Substitutions at the interface of a minibinder with a winged helix-turn-helix protein

A strand tyrosine, offering both an aromatic face and a hydroxyl group, distinguished the site addressed on the target, a winged helix-turn-helix domain-containing protein from Bacteroidales. The binder was a helical minibinder of 91 residues. No experiments stood behind the structures or binding outcomes given here; all were predictions.

Target sequence: MDNNQISINADIVLQLMNNTPSGLTYNELKERCHLSDKDLSMAIGWLVRENKIMYLSDLDNDRLYLNVYFYF

Starting binder sequence: SEQKLVEMLADFTERMIKLVEHGKLESVEKFARAFRQTVELKPNKLSKEHYQELINLLDELIEKAKKKGDKKALEIAEELRKLAEEAKKAQ

On binder helix 1, K4, L5, E7 and M8 covered target P21 and F72, D11 and F12 met target Y65, and R15, L19 and H22 reached the target loop carrying D58 and L59. Helix 2 ran from target S57 past L56 to V68 and Y69. Each candidate was made from the template, meaning the best design up to that point. Residues below belong to the binder unless assigned to the target.

With K4Q+M8D+F31M engineered into the starting design, the target was predicted to find it a far looser partner. In the template, K4 hydrogen-bonded to the backbone of target N18, M8 lay against target P21, V68 and F72, and F31 rested on target L56, D58 and Y65. The candidate could not be placed reliably. A carboxylate in the nonpolar surroundings of M8 was one plausible cost.

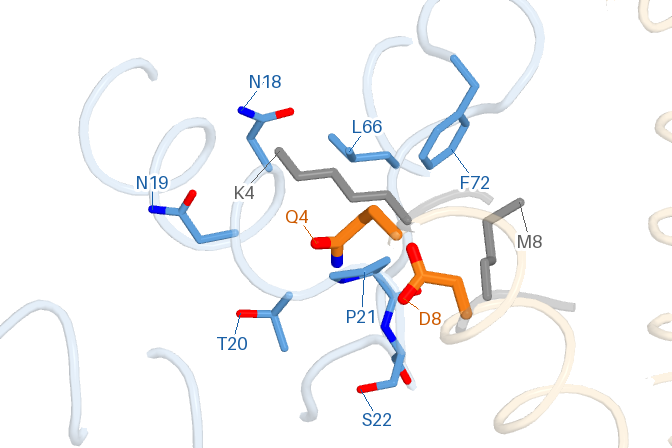
M8D and K4Q, overlaid on the template's pose near target N18, P21 and F72, with old side chains gray, new ones orange and target residues blue. In every panel, a dashed line is a polar contact in that particular model; some don't hold up in repeat predictions, and the text doesn't count them.

The computed outcome of E26D+F31Y for engagement of the target was essentially no change, and the template was kept. Position 26 in helix 2 made no lasting contact with either acidic side chain. Y31 preserved ring packing against target L56 and Y65 and added a hydrogen bond to the latter, but left target D58. Gain and loss may have balanced.

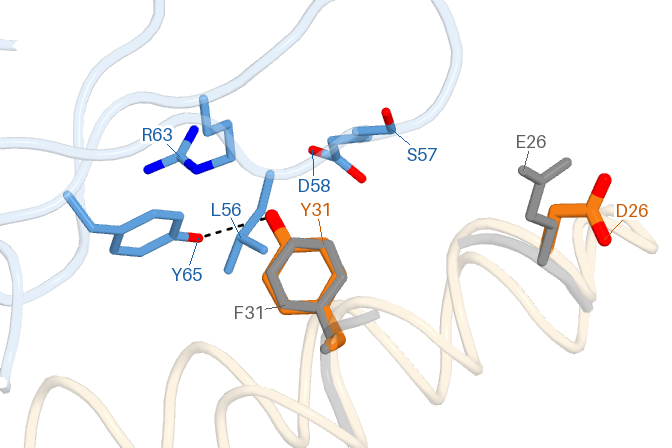
F31Y and E26D, shown with target L56, D58 and Y65.

In the F31Q+T38L variant, the modelled bond with the target was far weaker than in the template. Helix 2 gave up the ring facing target L56 and Y65 for a flexible amide, and acquired a bulkier side chain where T38 had touched target V68. No dependable binding mode emerged, so lost packing and crowding remained conjectures.

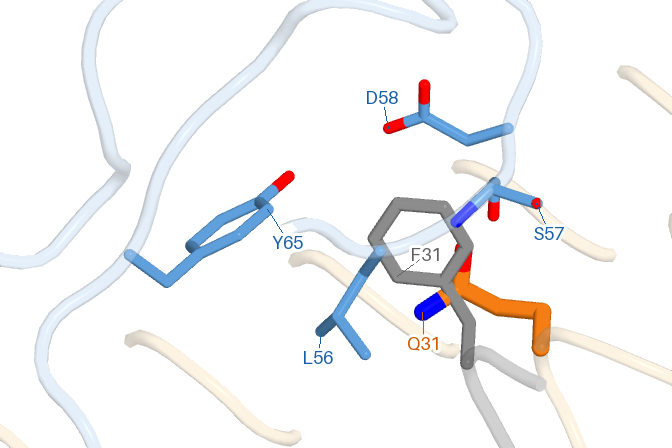
F31Q, shown with target L56, D58 and Y65.

With K4L+F31M in place, the binder was predicted to underperform the template by a wide margin. Its position on the target was again uncertain. Leucine lacked the amine with which lysine could bond to the backbone of target N18, and methionine, although hydrophobic, offered no flat face to target L56 and Y65. Hydrophobicity alone apparently did not satisfy this pair of positions.

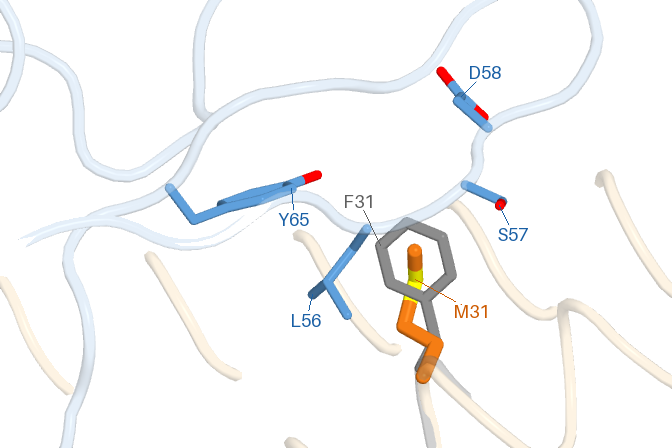
F31M, shown with target L56, S57, D58 and Y65.

Once K4L+D11N was introduced, the target was expected to find the binder a looser partner. L4 still lay against target P21 and F72 but lost the hydrogen bond to target N18. The uncharged N11 kept its hydrogen bond to target Y65 without packing against it. Elsewhere, S27 released the backbone of target S57, K30 gained a hydrogen bond to that serine, and R15 ceased packing against target R63. Either substitution could have caused the decline.

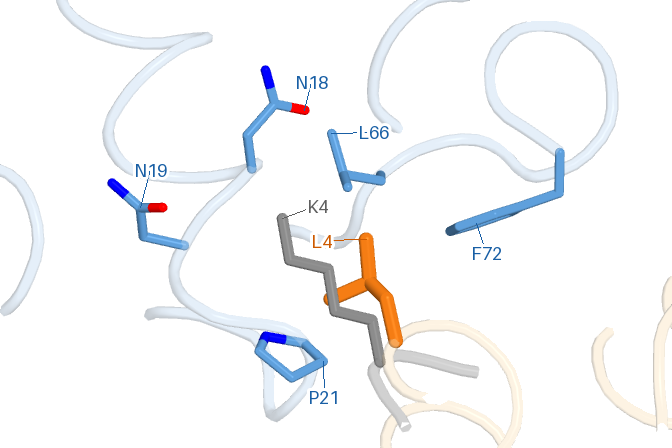
K4L, shown with target N18, P21 and F72.

The predicted outcome of D11E+L41Q for engagement was a large loss. E11, longer by a methylene, still touched target S22 and Y65 but no longer hydrogen-bonded to the tyrosine, suggesting that the same charge could not make up for a different reach. Q41 stayed on target Y69, presenting a more polar surface to the ring. S27 also lost its bond to the backbone of target S57.

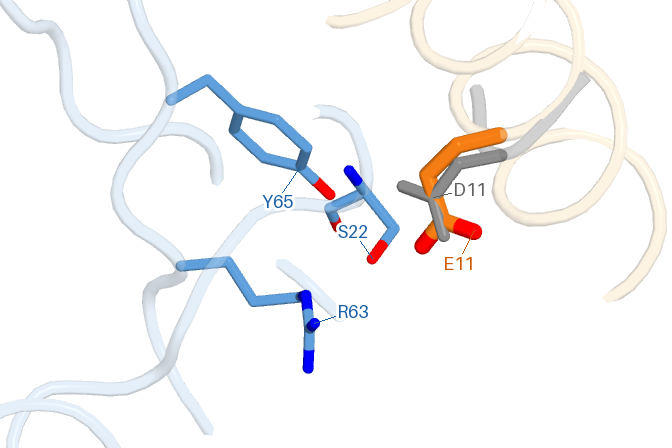
D11E, shown with target S22, R63 and Y65.

In the K4F+F12M+F31W variant, binding was computed to be much weaker than in the template. F4 spread over target N18, T20, P21 and L66, giving up the lysine's hydrogen bond and its contact with target F72. Whereas F12 had sat against target L56 and Y65, M12 only grazed them and target M54. W31 retained the earlier ring contacts and bonded to the backbone of target S57, while S27 lost that interaction. The new contacts evidently did not offset the losses.

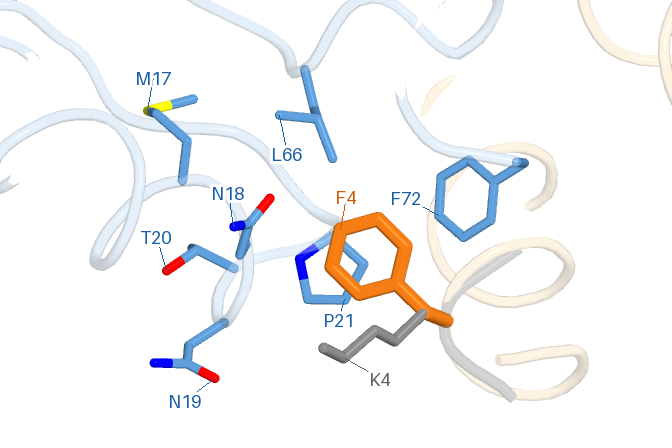
K4F, shown with target N18, T20, P21 and L66.

Carrying S1R+K42R, the binder fell short of the template in predicted binding. The first residue merely brushed target F72 before and after. In the loop following helix 2, R42 kept the hydrogen bond to the backbone of target F72, but its packing moved to that residue from target V68. Leaving the valine may have mattered, although these modest changes did not clearly explain the result.

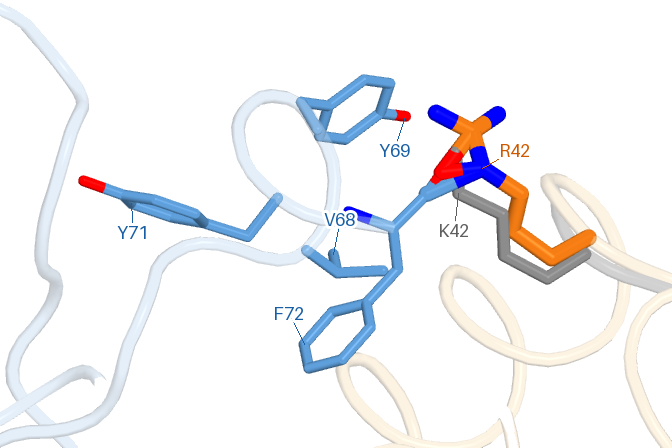
K42R, shown with target V68 and F72.

With R15K+K30E built in, the binder became a far looser predicted partner and had no reliable placement. R15 had formed a salt bridge with target D58 while lying against the like-charged target R63, and K30 had only skimmed target L56 and S57. Lysine may have been a poor replacement for the broad guanidinium group, or E30 may have been unwelcome near the loop bearing target D58.

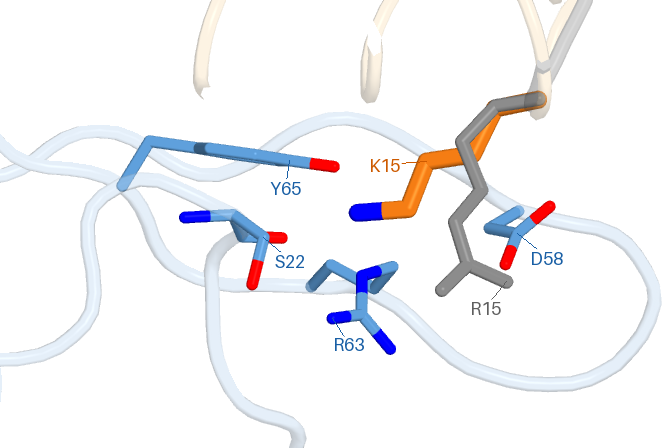
R15K, overlaid on the template's pose near target D58, R63 and Y65.

The modelled effect of D11L+H22Q+F31V on engagement was a severe loss. The substitutions removed the group that hydrogen-bonded to target Y65, replaced the histidine lying on target L59, and reduced the ring at position 31 to a short branched side chain. New contacts could not be assigned with confidence, but disturbing polar and aromatic partners of target Y65 together was a likely burden.

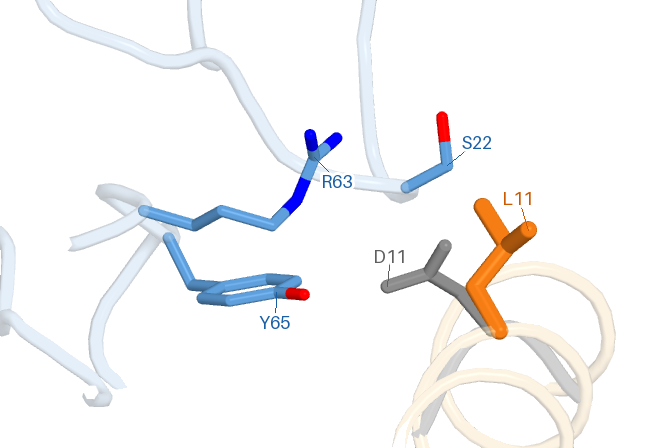
D11L, overlaid on the template's pose near target S22, R63 and Y65.

In the D11L+K24D+S27L variant, the predicted association was far weaker than in the template. Loop residue K24 had scarcely reached target L59, whereas D11 and S27 had hydrogen-bonded to target Y65 and the backbone of target S57, respectively. Leucine side chains could make no such bonds, a reasonable explanation that could not be checked because the complex was too uncertain.

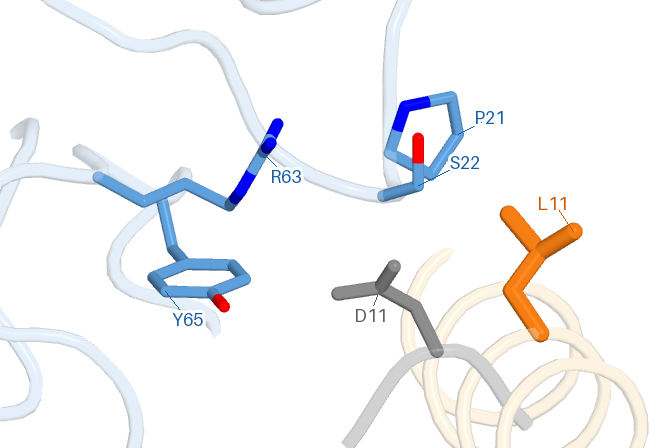
D11L, shown with target P21, S22, R63 and Y65.

With K4L+L19F in place, the binder was computed to underperform the template greatly. L4 contacted target P21, L66 and F72, again without bonding to target N18. F19 met the same target residues as leucine, D58 and L59, so its bulk brought no new partner. R15 gained a hydrogen bond to target Y65, but S27 lost its bond and packing with target S57, possibly because the larger ring shifted the fit along that loop.

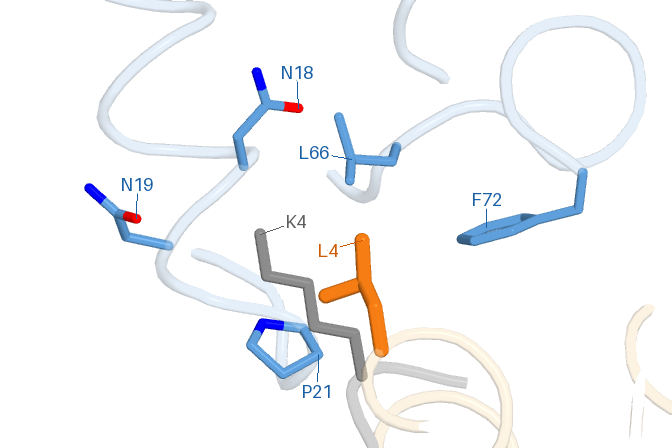
K4L, shown with target N18, P21, L66 and F72.

When K30Q+T38A+K64M was engineered into the binder, the target was predicted to find it a tighter partner, and this candidate became the template. Where K30 had made only glancing contact, Q30 hydrogen-bonded to the backbone and side chain of target S57, as suited an amide able to donate and accept. The smaller A38 still touched target V68, and position 64 in helix 3 had no persistent contact. D11 stopped packing against target Y65 but kept its hydrogen bond. Q30 offered the most visible explanation, although it was not tested alone.

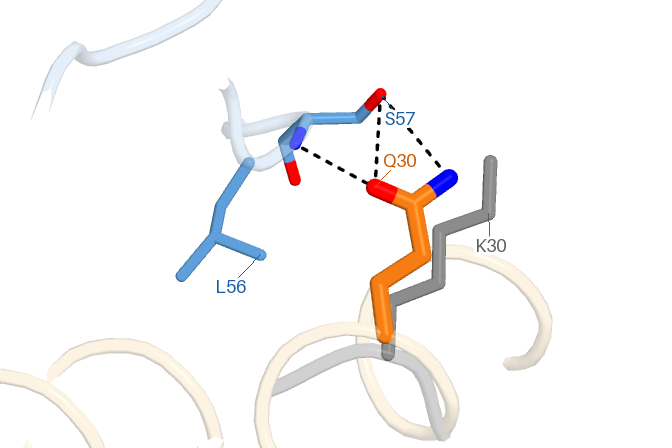
K30Q, shown with target L56 and S57.

The predicted outcome of K4M+F12M+L19F on this new template was a large loss of engagement. M4 lay against target N19, P21 and Y71, abandoning target F72 and the hydrogen bond to target N18. M12 retained target Y65 but lost L56, and A34 moved from target L56 to M54. F19 again found no new partner. Poorer coverage of the target leucine may have compounded the missing hydrogen bond.

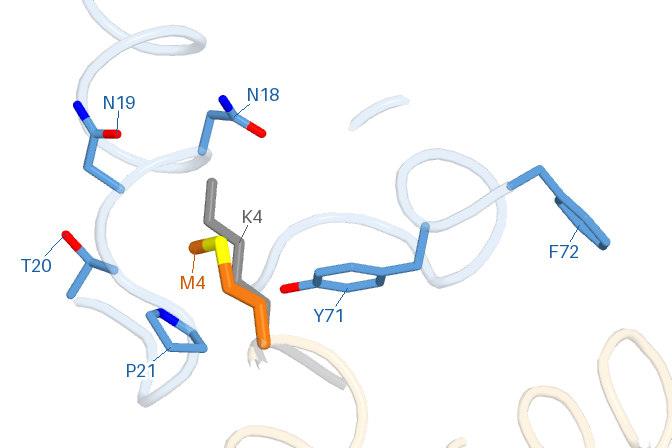
K4M, shown with target N18, N19, P21, Y71 and F72.

In the D11S+R15E+S27T variant, the computed bond with the target was much weaker than in the template. S11 kept a hydrogen bond to target Y65 and added another to the backbone of target S22. However, E15 turned the salt bridge with target D58 into a close approach of negative charges, and T27 touched target S57 without bonding to its backbone. K4 and M8 also shifted from target F72 to Y71. Charge reversal was a plausible cause, though not an isolated one.

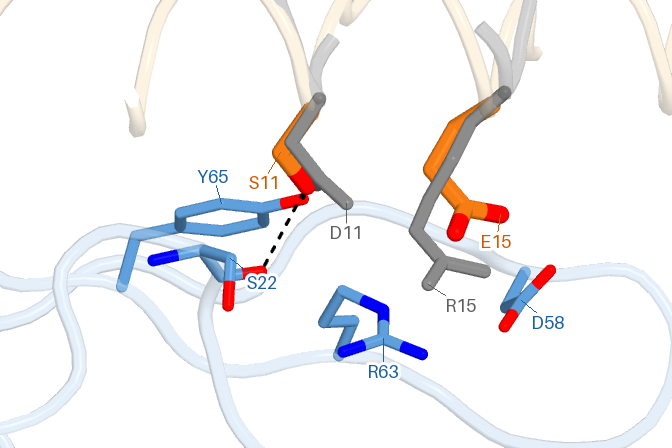
D11S and R15E, shown with target S22, D58, R63 and Y65.

With F12W+F31Y in place, the binder was predicted to outperform the template, and both substitutions were retained. The larger indole of W12 kept target L56 and Y65 and extended to M54. Y31 preserved packing against target L56, D58 and Y65 while hydrogen-bonding to that aspartate and tyrosine. M8 moved from target V68 to Y65, and S27 took over from Q30 in bonding to the side chain of target S57. Since F31Y had been neutral alongside E26D, the gain probably depended on W12 or on the altered surroundings of Y31.

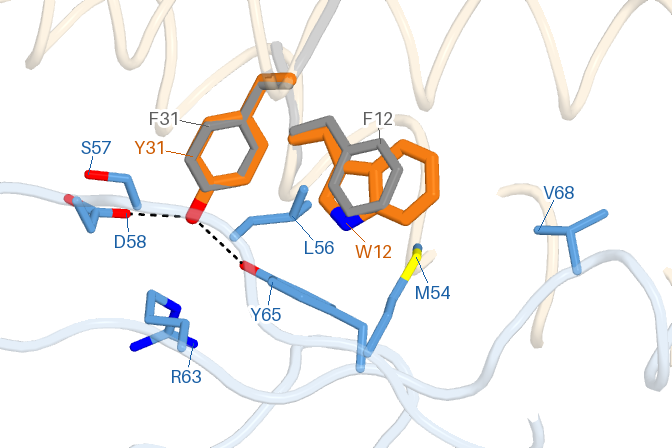
F31Y and F12W, shown with target M54, L56, D58 and Y65.

The best design overall therefore carried F12W+K30Q+F31Y+T38A+K64M. Its predicted binding was far better than that of the starting design, and its interface was modelled with confidence.

Final binder sequence: SEQKLVEMLADWTERMIKLVEHGKLESVEQYARAFRQAVELKPNKLSKEHYQELINLLDELIEMAKKKGDKKALEIAEELRKLAEEAKKAQ

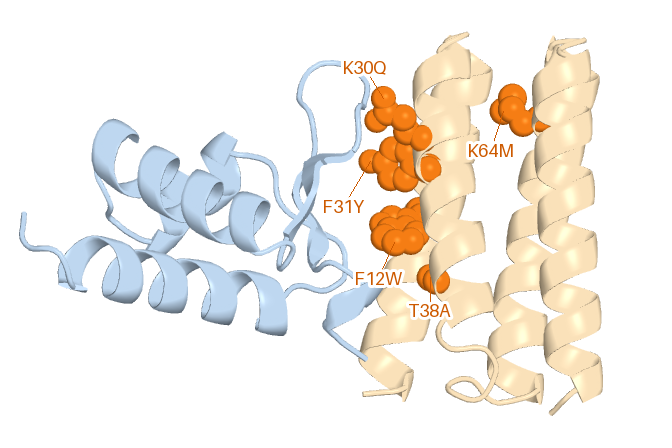
The whole final complex, with the target pale blue, the binder pale orange and side chains differing from the start as orange spheres.

Taken together, the predictions favored aromatic side chains at positions 12 and 31 over target M54, L56 and Y65, with tryptophan and tyrosine the best pair examined. Around them they favored polar groups of suitable reach: K4 at the backbone of target N18, D11 at target Y65, R15 opposite target D58, S27 and Q30 at target S57, and K42 at the backbone of target F72. Nonpolar packing completed the interface, with M8 on target P21, Y65 and F72, L19 on target L59, A38 on target V68 and L41 on target Y69.

Because substitutions were always combined, the features to avoid were inferred from the candidates that contained them. The predictions disfavored designs with a nonaromatic residue at position 31, methionine at 12, phenylalanine at 19 or an acid at 8 or 15. They also disfavored every candidate that replaced K4, D11, R15 or S27, including those that exchanged a hydrogen bond for more hydrophobic surface.